Target, a GNAT family acetyltransferase of the N-acetylglutamate synthase-like group, from Hyphomicrobiales: MESYALTLIESANDAAAYHEIRHHVLFGGSEEYIRNGPEEVKAENLSLLLKFEGTPIGTVRLDQKGDNKAIVRLVAIVSNLQRQGHGTALMDQVARLALSLGIKELLVNARPSASGFYLRLGYSPFTFEPDNYGGIQLRKMIS

Starting design, a 64-residue minibinder: MKEDLKPTKEDIKFVFSLIDKYVDKGDFKKLKEEVKKRFKGKDEKEYKRFVRRLFQKAFELFTI

The site on the target includes a hydrophobic patch at L26, F27 and L74, acidic residues at E31, E32 and E39, strands carrying V72, R73 and N109, and loops bearing R111 and Y133. The binder starts with helix 1 against target R111 and Y133, helices 2 and 3 around target F27 and E32, and its C-terminal tail along the strands. Every structure and binding outcome here comes from calculation, and none from experiment. Each candidate is made from, and compared with, the best design so far, the incumbent.

## Candidate 1

F62M, T63S and I64F together have a positive predicted effect. Binder S63 keeps threonine's hydrogen bonds to the backbone of target V72 and N109, while its own backbone now also bonds to L74, V75 and Y118. Binder F64 adds packing against target L74, and M62 preserves a backbone bond there. Losing threonine's methyl may let the tail settle closer, though no substitution is tested alone. All three carry forward.

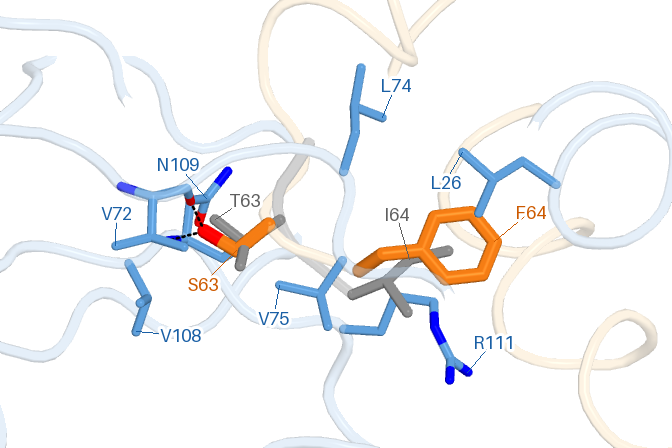
T63S and I64F near target L26, L74 and N109, with old side chains gray, new ones orange and target residues blue. Here and below, any dashes link polar atoms that lie close in one sampled model; the description keeps to bonds found in a majority of the models.

## Candidate 2

D24K with S63V is strongly disfavored by the calculation, which finds no reliable binding arrangement. Binder D24 forms a salt bridge with target R111 in the incumbent, so lysine would bring like charges together. Valine lacks the hydroxyl that binder S63 offers the target backbone. Either change could be responsible.

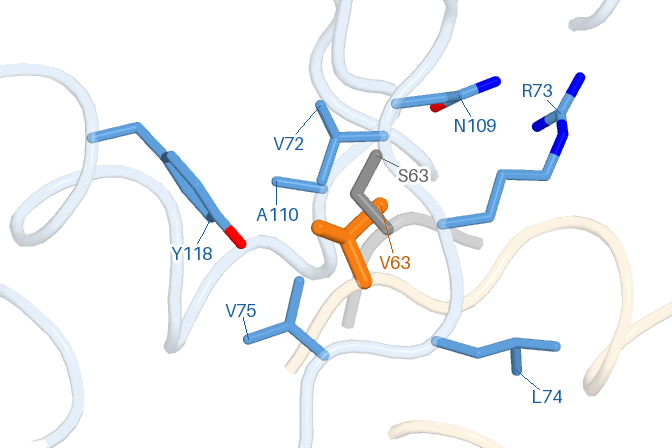
S63V, shown with target V72, N109 and Y118.

## Candidate 3

D20E and F64P give a design far inferior by the score, with an uncertain placement. Binder D20 normally engages target R111 and S113, a geometry that the longer glutamate may overshoot. Proline at binder 64 would constrain the tail and remove the aromatic ring lying against target L26 and L74.

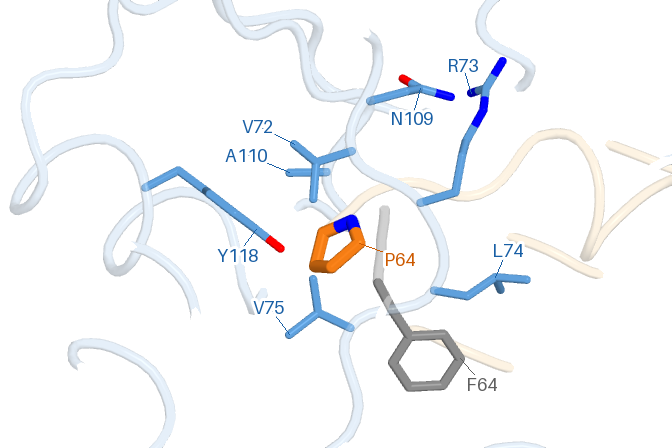
F64P overlaid on the earlier design's pose, near target L74, V75 and Y118.

## Candidate 4

For K13E with D20T, the predicted effect is strongly negative. No trustworthy complex emerges, so only the old contacts guide us. Threonine cannot replace the salt bridge from binder D20 to target R111. Binder K13 rests on target Y133, and a glutamate there might be repelled by nearby D131.

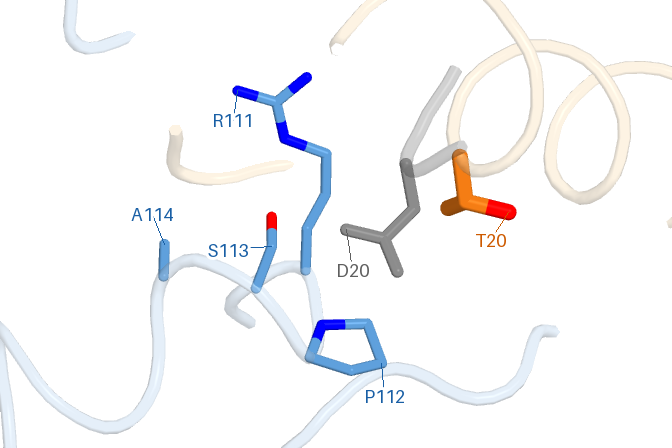
D20T beside target R111, P112 and S113.

## Candidate 5

Q56H, F59E and S63T are heavily disfavored, and the binder cannot be placed reliably. Binder Q56 only grazes the target, and threonine fits at 63 in the starting design. That makes F59E the likeliest cause, since it puts a charge where a ring meets target L26, F27 and L74.

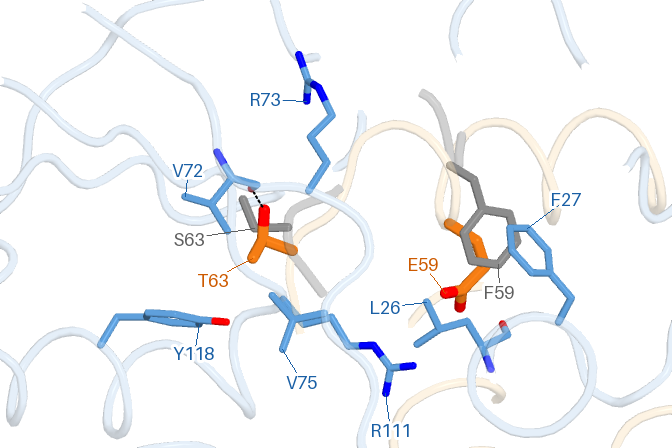
S63T and F59E with target L26, F27, V72 and Y118.

## Candidate 6

Q56N with E60D is superior by the score. Both helix 3 side chains shorten by a methylene. Binder N56 now lies against target F27 and I34 and hydrogen-bonds to the E32 backbone. Binder D60 gains a salt bridge to target R61, although it sits near acidic E40. The shorter reach seems to position these polar groups better, despite some lost tail contacts. This becomes the incumbent.

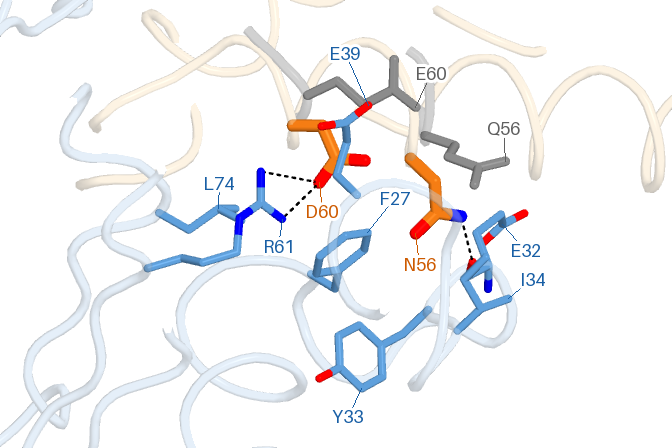
E60D and Q56N among target F27, E32, I34 and R61.

## Candidate 7

D60E, L61R and F64I have a large negative predicted effect. The binder's new arginine pairs with target E129 and D131 but also approaches the positive R73. Binder I64 touches target V75 in place of L74, and binder K32 and F55 lose their hold on target E32. The added salt bridges apparently cannot offset these changes.

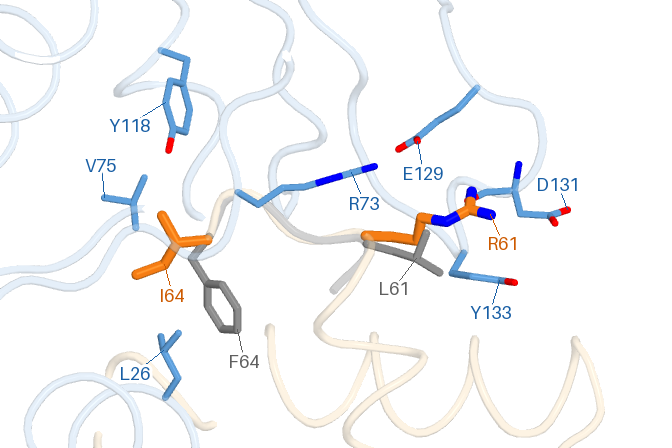
F64I and L61R with target L26, R73, E129 and D131.

## Candidate 8

The calculation strongly disfavors M62F with S63F. Both binder positions lose their hydrogen bonds to the target backbone, including those to V72, L74 and N109, and the new rings merely brush the surface. A phenyl group probably cannot fit where serine sits, forcing the tail out.

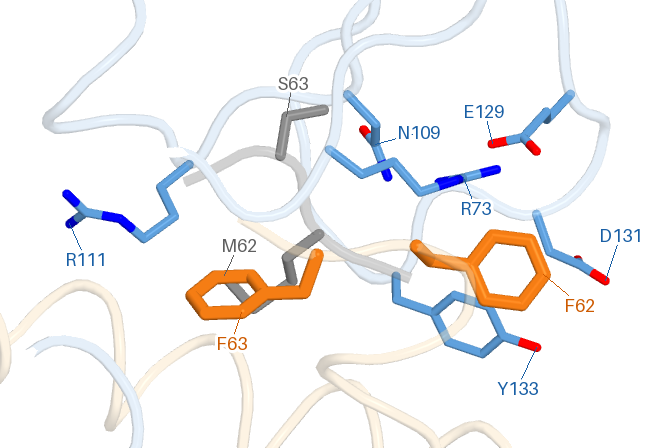
S63F and M62F near target R73, N109 and R111, with the old binder overlaid on the new pose.

## Candidate 9

D20N plus D60T is far inferior by the score. Each removes a binder carboxylate that pairs with a target arginine. Binder N20 retains only packing against target P112, losing R111 and S113, while T60 touches target L74 and gives up R61 and R73. Asparagine is close to aspartate in size, which suggests that charge matters here.

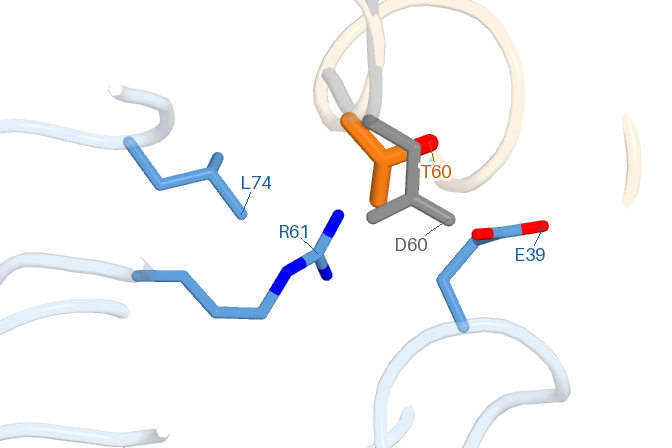
D60T with target E39, R61 and L74.

## Candidate 10

With D20L and S63Q, the predicted effect is sharply negative and the binding mode unresolved. Leucine's side chain cannot make the polar contacts of binder D20 with target R111 and S113. Glutamine can hydrogen-bond, but is probably too long for serine's place beside target V72 and N109.

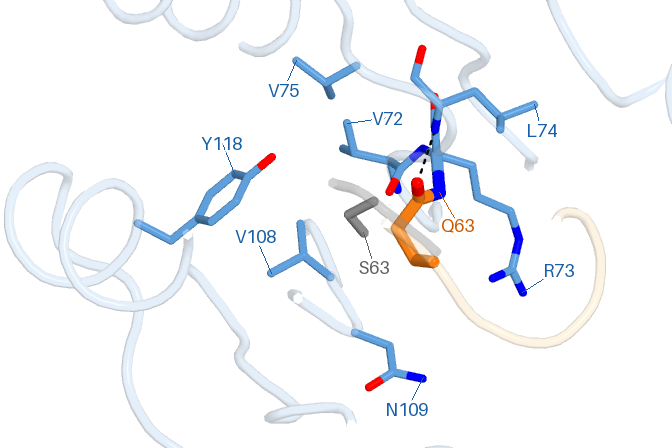
S63Q among target V72, V108, N109 and Y118.

## Candidate 11

F59Y and L61S are favored by the calculation. Binder Y59 keeps the ring against target L26, F27 and L74 and adds a hydrogen bond to the L26 backbone. Binder S61 retains leucine's contacts with target R73, N109 and Y133, and the tail regains backbone bonds to L74 and R111. The tyrosine hydroxyl is a plausible cause, though the smaller serine may contribute. Both enter the incumbent.

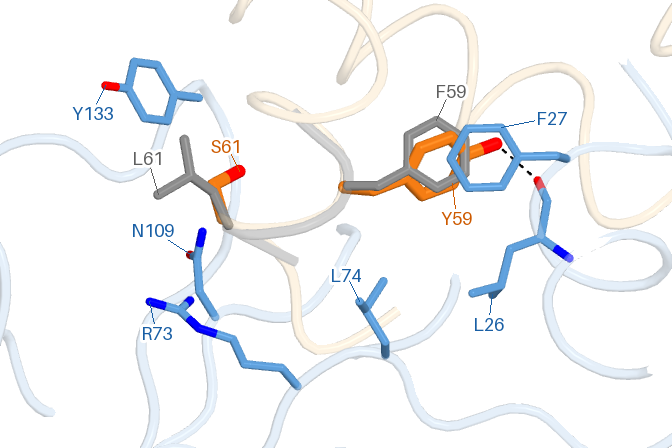
F59Y and L61S with target L26, F27, R73 and Y133.

## Candidate 12

K13M, I19D and D24Q make the design much inferior by the score. Binder M13 still touches target Y133. Binder D19 gains a salt bridge to target R111 as position 24 loses its own, and binder F16 and D20 shed some packing. Moving the acid along helix 1 may disturb the fit around that arginine.

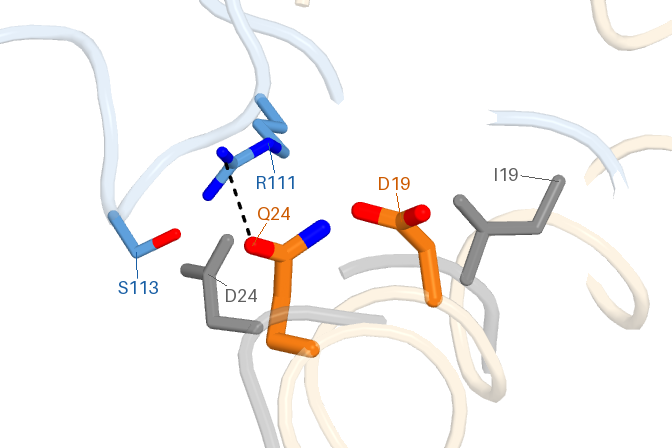
D24Q and I19D beside target R111 and S113.

## Candidate 13

R52K with Y59D is strongly disfavored. Binder K52 stays on target I34 but loses arginine's contacts with E31 and E32. Binder D59 no longer reaches target L26 and puts a carboxylate against hydrophobic F27 and L74, where shedding water is probably costly.

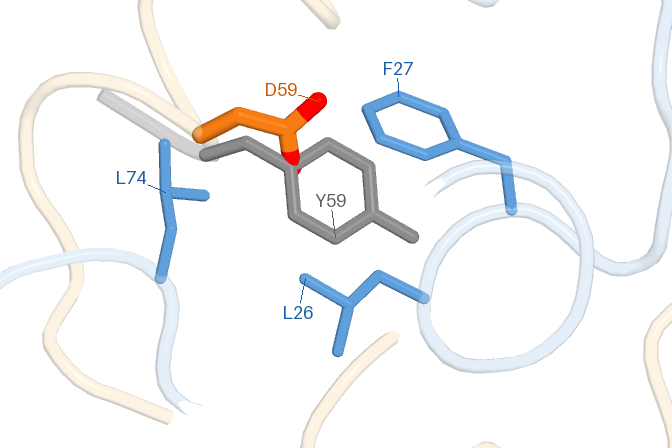
Y59D beside target L26, F27 and L74.

## Candidate 14

The predicted effect of F55S and F64Q is strongly negative, leaving no dependable model of the complex. In the incumbent, binder F55 lies against target E32, and F64 covers target L26 and L74. Replacing both rings with polar groups presumably removes too much packing surface.

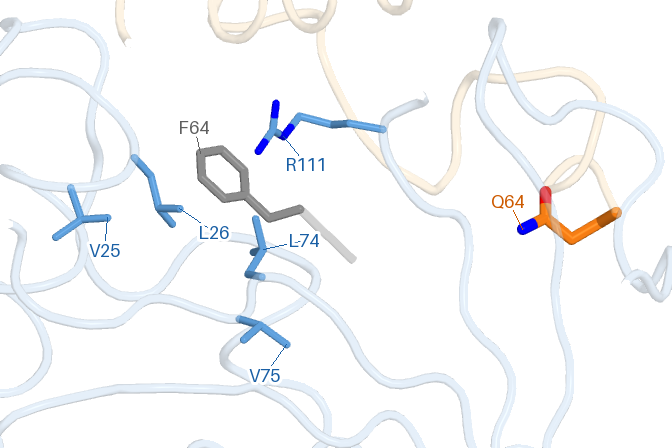
F64Q overlaid on the earlier design's pose, near target L26, L74 and R111.

## Candidate 15

D60Q with M62F is inferior by the score. Binder Q60 hydrogen-bonds to target E40 and R61 but gives up the salt bridge. Binder F62 leaves methionine's partner, target R111, for N109, Y133 and G135, and binder S63 loses its bond to target Y118. The lost charge or a shifted tail could explain the result.

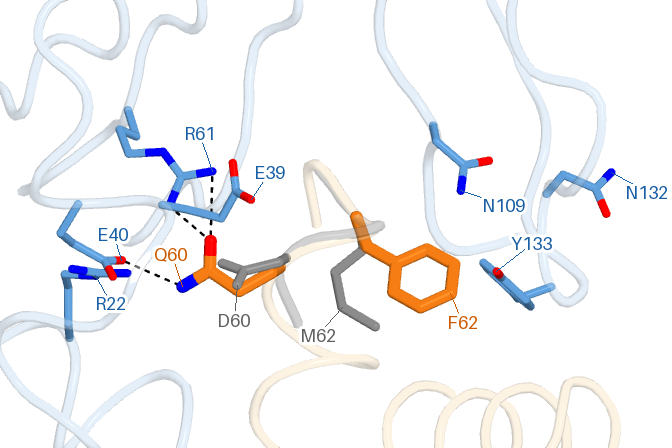
D60Q and M62F with target E40, R61, N109 and Y133.

## Candidate 16

The calculation heavily disfavors F16D with D60T and yields no credible placement. Aspartate would remove the broad face that binder F16 presents to target R111, Y133 and G135. Threonine again removes the charge facing target R61. Their separate costs are unknown.

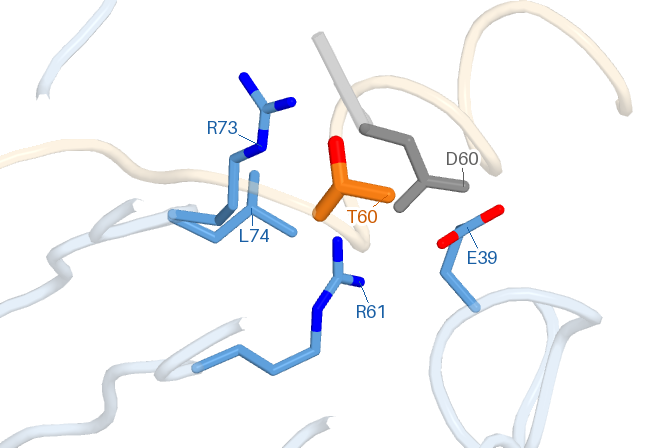
D60T overlaid on the earlier design's pose, with target E39, R61 and R73.

## Candidate 17

D60E and M62F have a negative predicted effect. Binder E60 keeps the salt bridge to target R61 but comes close to acidic E40. Binder F62 again turns toward target N109 and Y133, and the bond from binder S63 to target Y118 again disappears. That recurrence casts suspicion on phenylalanine at 62 without isolating it.

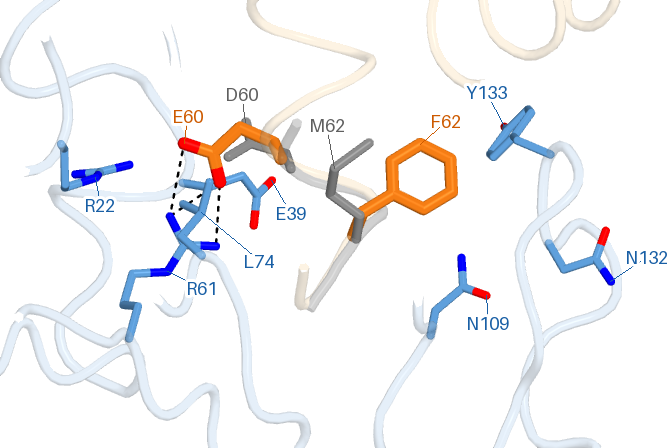
D60E and M62F near target E39, R61, N109 and Y133.

## Candidate 18

D24E plus S61E is disfavored by the calculation. Binder E24 keeps its salt bridge to target R111 and adds another to R83. Binder E61 preserves serine's contacts but approaches target E129. Repulsion there may outweigh the gain, as the contacts offer no other explanation.

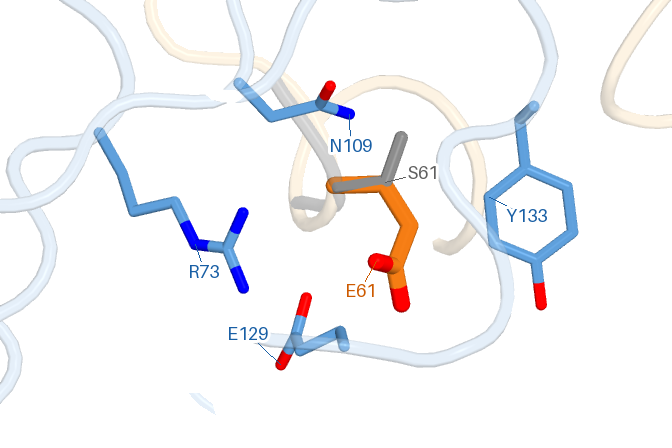
S61E with target R73, N109, E129 and Y133.

## Candidate 19

F28E with M62F is far inferior by the score. Binder F28 covers target L26 and F27, whereas glutamate touches only G28 and S30. Binder F62 shifts as before, and the tail loses bonds to target Y118 and R111. The larger setback than in candidates 15 and 17 suggests that uncovering the hydrophobic patch is costly.

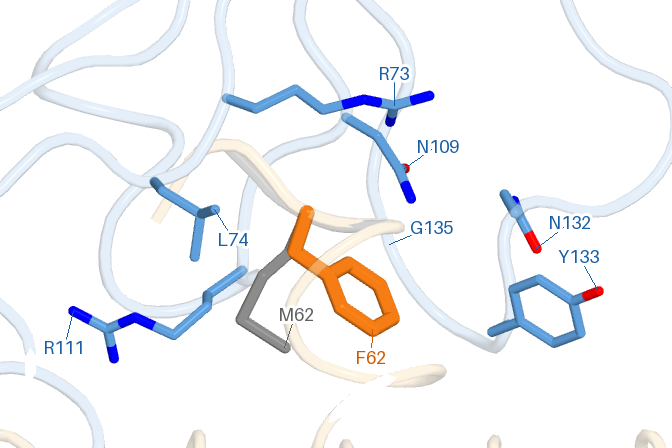
M62F among target L74, N109, R111 and Y133.

## The resulting design

Candidate 11 is the overall best, far superior to the start by the score and with a confidently predicted interface. It carries Q56N, F59Y, E60D, L61S, F62M, T63S and I64F.

Its sequence: MKEDLKPTKEDIKFVFSLIDKYVDKGDFKKLKEEVKKRFKGKDEKEYKRFVRRLFNKAYDSMSF

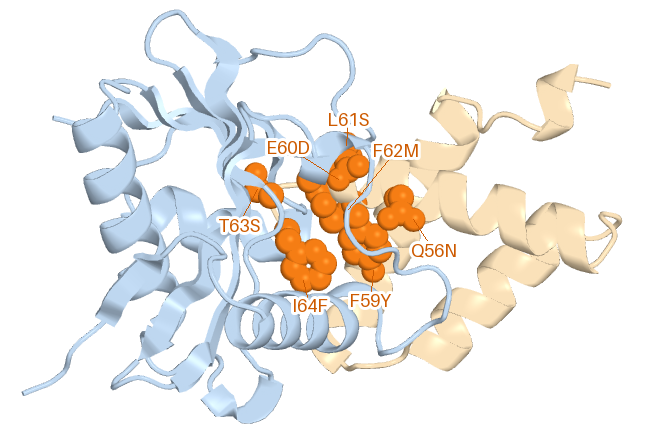
The whole final complex, with the target pale blue, the binder pale orange and side chains that differ from the start as orange spheres.

## What this target wants

The predictions favor a tail that hydrogen-bonds closely to the target backbone around V72, L74 and N109, with a small hydroxyl side chain at binder 63 and flexible methionine at 62. They favor aromatic rings at binder 28, 59 and 64 over the patch formed by target L26, F27 and L74, with tyrosine at 59 adding a hydrogen bond. Binder F16 and F55 extend the packing on either side.

The preferred charges are short and specifically placed: aspartates at binder 20 and 24 for target R111, and at binder 60 for target R61. Binder R52 and N56 engage the target backbone at E31 and E32, and a small neutral residue suffices at binder 61.

Because the substitutions come in groups, each preference is an inference. Taken together, the predictions argue against bulk at binder 63, acids in place of the aromatic rings, either charge at binder 61, and neutralizing or lengthening the aspartates that meet the target's arginines.